# Shaping a minibinder against an Eikenella longinqua protein

The starting design is a 94-residue minibinder that lays its first and third helices across a mostly helical face of its target, the DNA circulation N-terminal domain-containing protein of Eikenella longinqua.

Target: MLAASAEQAEQLAALLLSLYQDNPPDPEQLYRQLEQRHLLLQQPYLEGSAELADSVRTLAHTLQKQAQALINLRPPLVQKVVPSDSSLHLLAFRWYGDHSRQAELLRLNPDIVHPNFIARGTVLNAYAQ

Starting design: DKETILVLLIRIIDLLIYAKLAVANGDYDEAREDLREIREAIREIGRLLREMRREADDEDDEIIEEAMELVEEIEEQLDEIDEEVEEEEEEDES

Helix 1 covers a hydrophobic strip that includes target Leu30, Leu34, Leu41 and Leu63, and its Asp14 forms a salt bridge with target Arg37. Helix 3 runs alongside, from target Leu73 to Ser49. Every verdict on binding comes from scoring a predicted interface, so neither structures nor outcomes are measured.

Mutations are always in the binder. Each variant is made from the working design, the best so far, and compared with it.

## 1. p.Ile81Val + p.Glu84Val

Problem: In helix 3, Ile81 touches target Ser55, Val56 and Leu59, while Glu84 meets target Glu51 and Leu52 and hydrogen-bonds to Ser55. What do two valines do?

Solution: The variant scores above the start and becomes the working design. Val81 loses target Leu59, and Val84 loses the hydrogen bond but keeps its packing. Removing a negative charge beside target Glu51 may outweigh both losses.

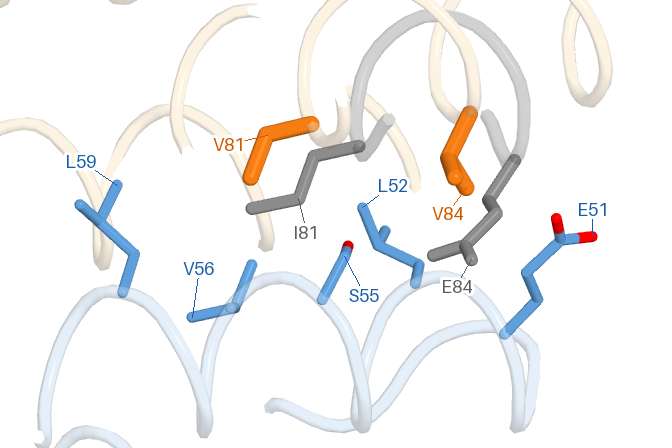
Mutations p.Ile81Val + p.Glu84Val, with old side chains gray, new ones orange and target residues, including Glu51, Leu52 and Ser55, blue. Dashes in these pictures mark polar contacts in a single prediction; only those that persist from model to model count as bonds in the text.

## 2. p.Ile13Phe + p.Lys20Tyr

Problem: In helix 1, Ile13 contacts target Arg37, Leu41, Ala60 and Leu63, and Lys20 hydrogen-bonds to the target backbone at Leu41 and Leu46. How do aromatic rings fare here?

Solution: This is a better predicted binder, and both mutations carry forward. Phe13 adds target Leu34 and His38. Tyr20 reaches target Leu52 and Ala53, bonding instead to the Glu47 backbone. Fuller packing probably helps, though neither ring is tested alone.

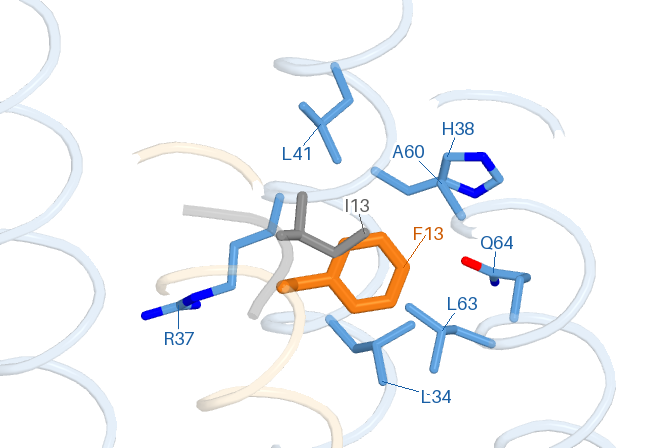
Mutation p.Ile13Phe among target Leu34, His38, Leu41 and Leu63.

## 3. p.Leu6Arg + p.Glu66Leu

Problem: Leu6 sits among target Pro27, Leu30, Ala67 and Leu70, while Glu66 grazes target Ala69. What if one gains a charge and the other loses one?

Solution: The variant scores far below the working design. Leu66 rests on target Ala69, and Arg6 bonds to the target's Pro25 backbone but leaves Ala67 and Leu70. That nonpolar patch likely suits a charge poorly.

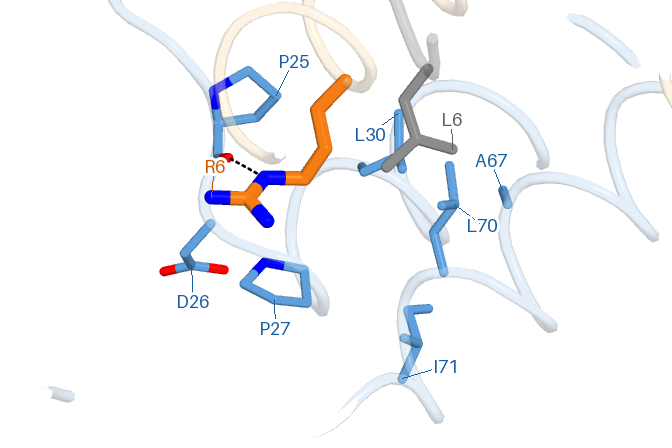
Mutation p.Leu6Arg near target Pro25, Pro27 and Leu30.

## 4. p.Leu16Tyr + p.Leu70Ile + p.Val84Thr

Problem: Binder Leu16 touches target Leu41, Val56 and Leu59; binder Leu70, target Lys65 and Gln66; and Val84, target Glu51 and Leu52. What follows from changing all three?

Solution: A much weaker binder is expected. No reliable bound arrangement emerges, so contacts cannot explain it. Crowding by the larger, more polar Tyr16 is one possibility.

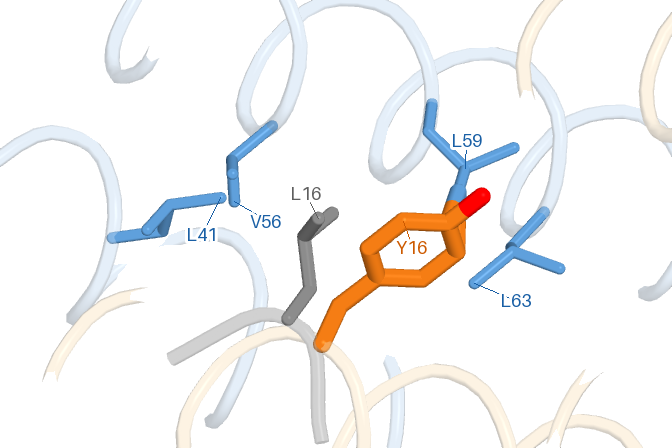
Mutation p.Leu16Tyr with target Leu41, Val56 and Leu59.

## 5. p.Ile64Trp + p.Val81Thr

Problem: Ile64 leans on target Leu73, and Val81 on target Ser55. What do a large ring and a hydroxyl bring?

Solution: They give a far poorer predicted binder. Trp64 keeps its partner and Thr81 hydrogen-bonds to target Ser55, but binder Asp60 and Ile63 lose target Leu73 and Ala69, respectively. The tryptophan may be displacing its neighbours.

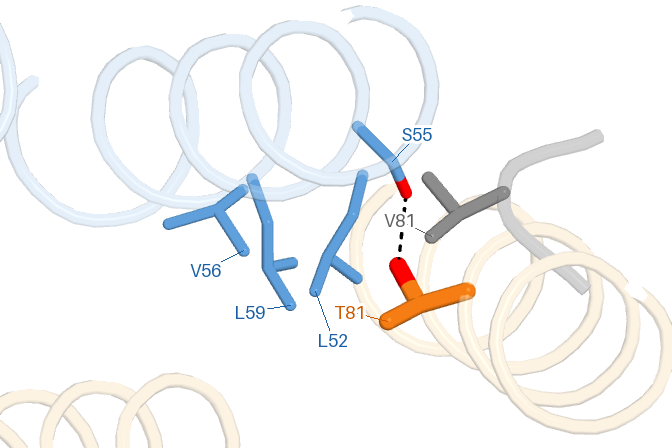
Mutation p.Val81Thr beside target Ser55 and Val56.

## 6. p.Ile12Gln + p.Glu87Gln

Problem: Ile12 touches target Leu63, and Glu87 lies near the like charge of target Glu51. How does glutamine serve at both positions?

Solution: The pair scores below the working design. The charge repulsion disappears and Gln12 still meets target Leu63, but an amide against leucine plausibly costs more than that relief gains.

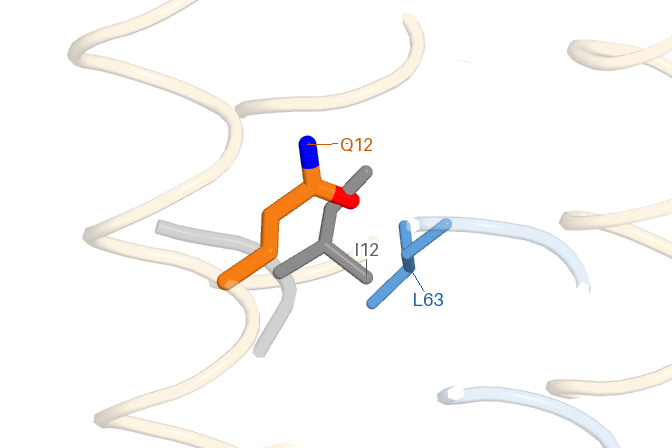
Mutation p.Ile12Gln beside target Leu63.

## 7. p.Ile12Leu + p.Asp60Phe

Problem: Ile12 contacts target Leu63, while Asp60 touches target Leu73 and bonds to the Arg74 backbone. What happens with leucine and phenylalanine?

Solution: The variant is expected to be a much weaker binder. Both residues keep their packing partners, but Phe60 lacks the hydrogen bond. These modest changes hardly explain the drop; ring bulk or altered branching may contribute.

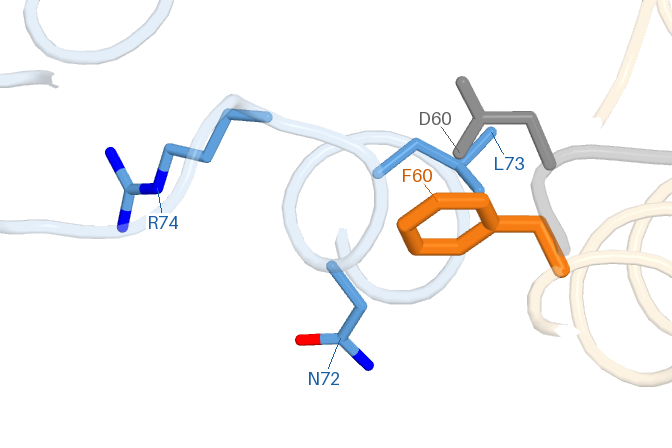
Mutation p.Asp60Phe near target Leu73 and Arg74.

## 8. p.Asp14Asn + p.Tyr20Lys + p.Glu59Asp

Problem: Asp14 and Glu59 form salt bridges with target Arg37 and Arg74, respectively, and Tyr20 spans target Leu46, Glu47, Leu52, Ala53 and Val56. How does this triple change compare?

Solution: It is a poorer predicted binder. Asp59 keeps its bridge, Lys20 covers less surface but regains its backbone bonds, and Asn14 only hydrogen-bonds to target Arg37. Losing that charge pair is a plausible cause.

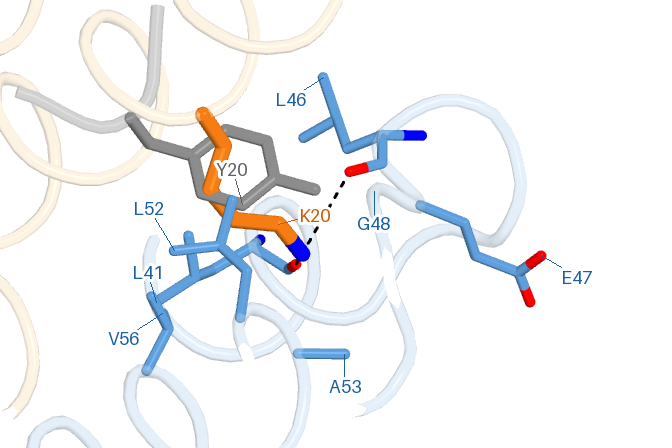
Mutation p.Tyr20Lys near target Leu41, Leu46 and Glu47.

## 9. p.Ile74Asp + p.Glu90Ala

Problem: Ile74 faces target Leu59, Thr62 and Leu63, whereas Glu90 has no lasting partner on the target. What do aspartate and alanine change?

Solution: The result scores far below the working design and cannot be placed on the target with confidence. A carboxylate facing two leucines is the likely liability, since burying a charge strips away its water.

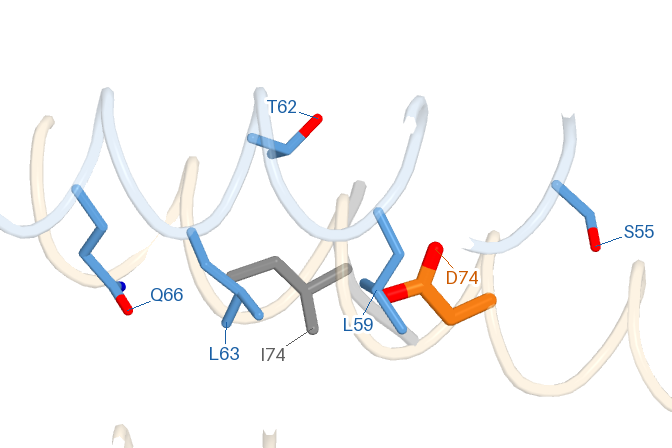
Mutation p.Ile74Asp, overlaid on the earlier design's pose, with target Leu59, Thr62 and Leu63.

## 10. p.Phe13Ile + p.Leu16Ile

Problem: Phe13 touches target Leu34, Arg37, His38, Leu41, Ala60 and Leu63, and binder Leu16 meets target Leu41, Val56 and Leu59. How do two isoleucines compare?

Solution: A weaker binder is expected. Ile13 loses target Leu34, Ala60 and Leu63, and Ile16 loses target Leu41. Both apparently lack the reach to span this groove.

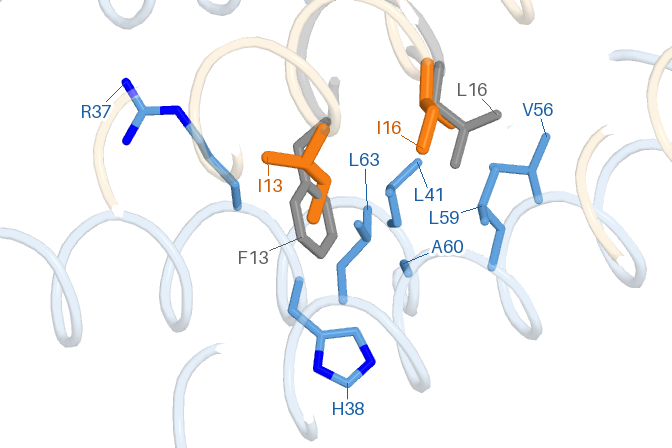
Mutations p.Phe13Ile + p.Leu16Ile with target Leu41, Leu59 and Leu63.

## 11. p.Ile45Ser + p.Asp60Glu

Problem: Ile45, in helix 2, brushes target Gln66, and Asp60 contacts target Leu73 and the Arg74 backbone. What comes of shortening one and lengthening the other?

Solution: The variant scores about level and is not kept. Ser45 stays marginal, and Glu60 keeps target Leu73 without the backbone bond, suggesting that this bond matters little.

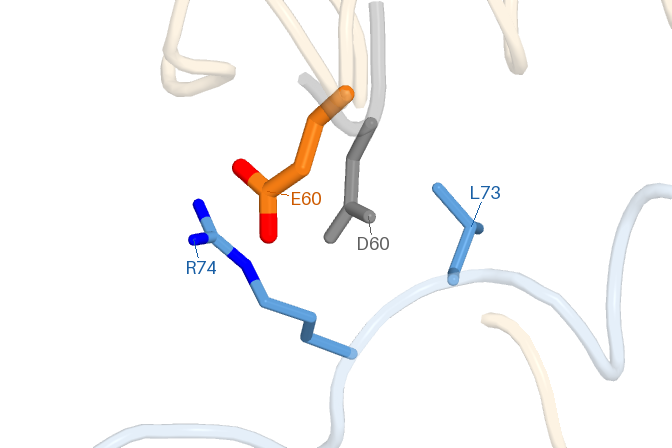
Mutation p.Asp60Glu beside target Leu73 and Arg74.

## 12. p.Tyr20Lys + p.Glu73Ser + p.Ile74Ser

Problem: Tyr20 bonds to the target's Glu47 backbone, Glu73 touches target Thr62, and Ile74 meets target Leu59, Thr62 and Leu63. What do lysine and two serines do?

Solution: Together they score above the working design and all carry forward. Lys20 touches target Leu41 and bonds to the Leu46 backbone. The serines only skim the surface, while binder Leu9, Leu21 and Leu70 gain target Leu63, Leu46 and Thr62, respectively. Smaller side chains may let the helices settle closer.

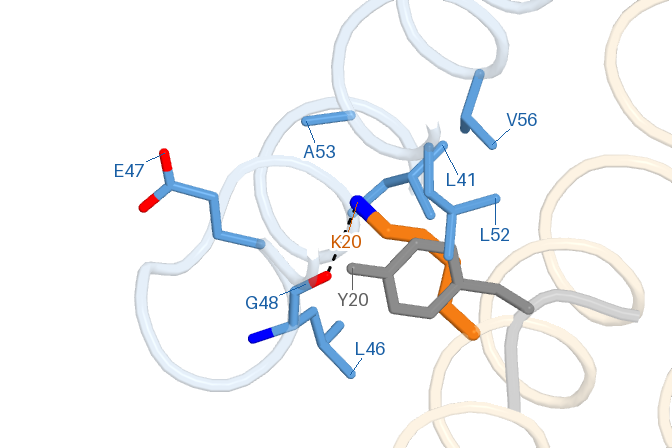
Mutation p.Tyr20Lys with target Leu41, Leu46 and Val56.

## 13. p.Glu59Asp + p.Glu88Asp

Problem: Glu59 pairs with target Arg74, and Glu88 hydrogen-bonds to target Ser49. Does their length matter?

Solution: Predicted binding is essentially unchanged, so the working design stays. Both aspartates preserve these interactions, perhaps because the ends of the interface can adjust.

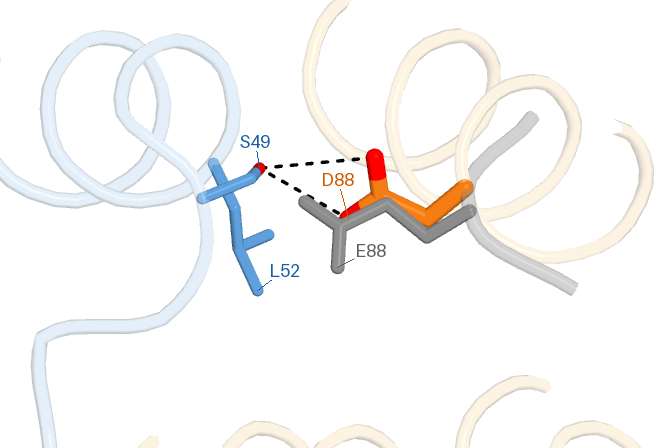
Mutation p.Glu88Asp near target Ser49 and Leu52.

## 14. p.Lys20Val + p.Gln77Asn

Problem: Lys20 lies along target Leu41, Leu46, Glu47 and Val56, while Gln77 touches target Thr58 and Leu59 and bonds to Thr62. What if both shrink?

Solution: The variant is a poorer predicted binder. Asn77 keeps its contacts, but Val20 loses target Leu41, Glu47 and the Leu46 backbone bond, making it the likelier cause.

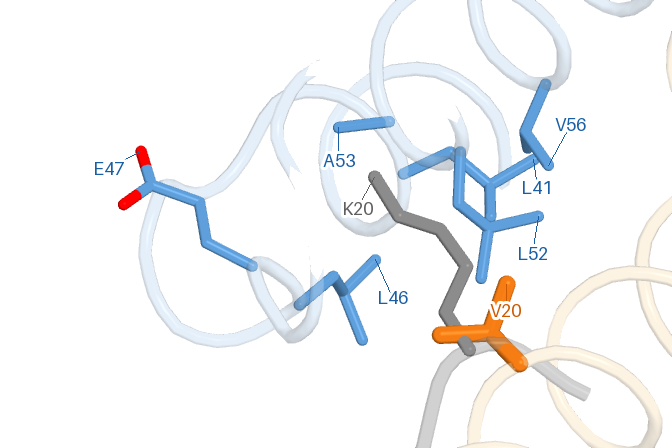
Mutation p.Lys20Val near target Leu46 and Val56.

## 15. p.Leu6Tyr + p.Gln77Arg

Problem: Leu6 touches target Pro27, Leu30 and Ala67, and Gln77 hydrogen-bonds to target Thr62. What if both grow?

Solution: This pair scores far below the working design. Tyr6 adds bonds to the target backbone at Ala67 and Ile71, while Arg77 loses its hydrogen bond. Contacts shift along helix 1, suggesting that added bulk disturbs the fit.

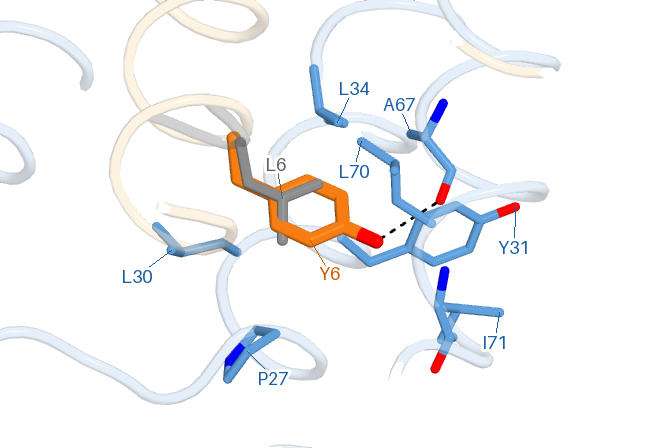
Mutation p.Leu6Tyr among target Pro27, Leu30, Ala67 and Ile71.

## 16. p.Ile10Ala + p.Glu88Leu

Problem: Ile10 rests against target Leu30, Leu34 and Arg37, and Glu88 bonds to target Ser49. How do alanine and leucine fare?

Solution: The expected result is a much weaker binder. Leu88 trades the hydrogen bond for packing against target Ser49 and Leu52. Ala10 loses both target leucines, probably leaving a gap in the hydrophobic core.

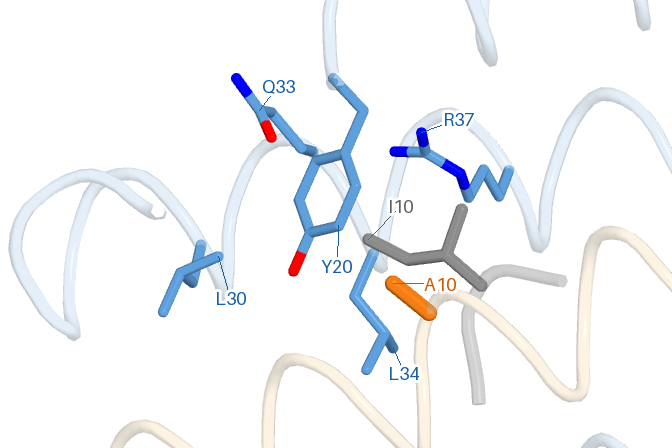
Mutation p.Ile10Ala near target Leu30, Leu34 and Arg37.

## The final design and what the target wants

Variant 12 is the best overall and scores far above the start. It carries p.Ile13Phe + p.Glu73Ser + p.Ile74Ser + p.Ile81Val + p.Glu84Val.

Final design: DKETILVLLIRIFDLLIYAKLAVANGDYDEAREDLREIREAIREIGRLLREMRREADDEDDEIIEEAMELVESSEEQLDEVDEVVEEEEEEDES

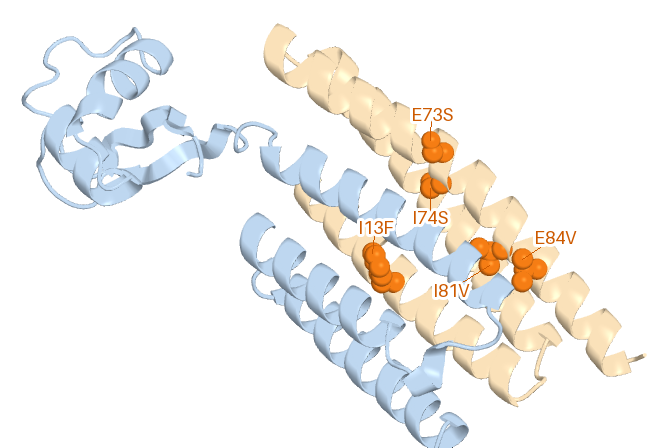
The final complex, with the target pale blue, the binder pale orange and side chains that differ from the start as orange spheres.

Because mutations come in groups, preferences at single positions are inferences. On binder helix 1, the predictions favor a hydrophobic ridge of Leu6, Ile10, Ile12 and Leu16 around aromatic Phe13. They also favor an acid at position 14 facing target Arg37, and a long side chain at 20 that can hydrogen-bond to the target backbone.

On helix 3, they favor small, neutral residues at 73 and 74 and valines at 81 and 84, while accepting either acid at 59, 60 and 88. They disfavor charge at 6 or 74, large rings at 6, 16, 60 or 64, and short side chains at 10 or 20. An added hydrogen bond does not appear to make up for disturbed hydrophobic packing.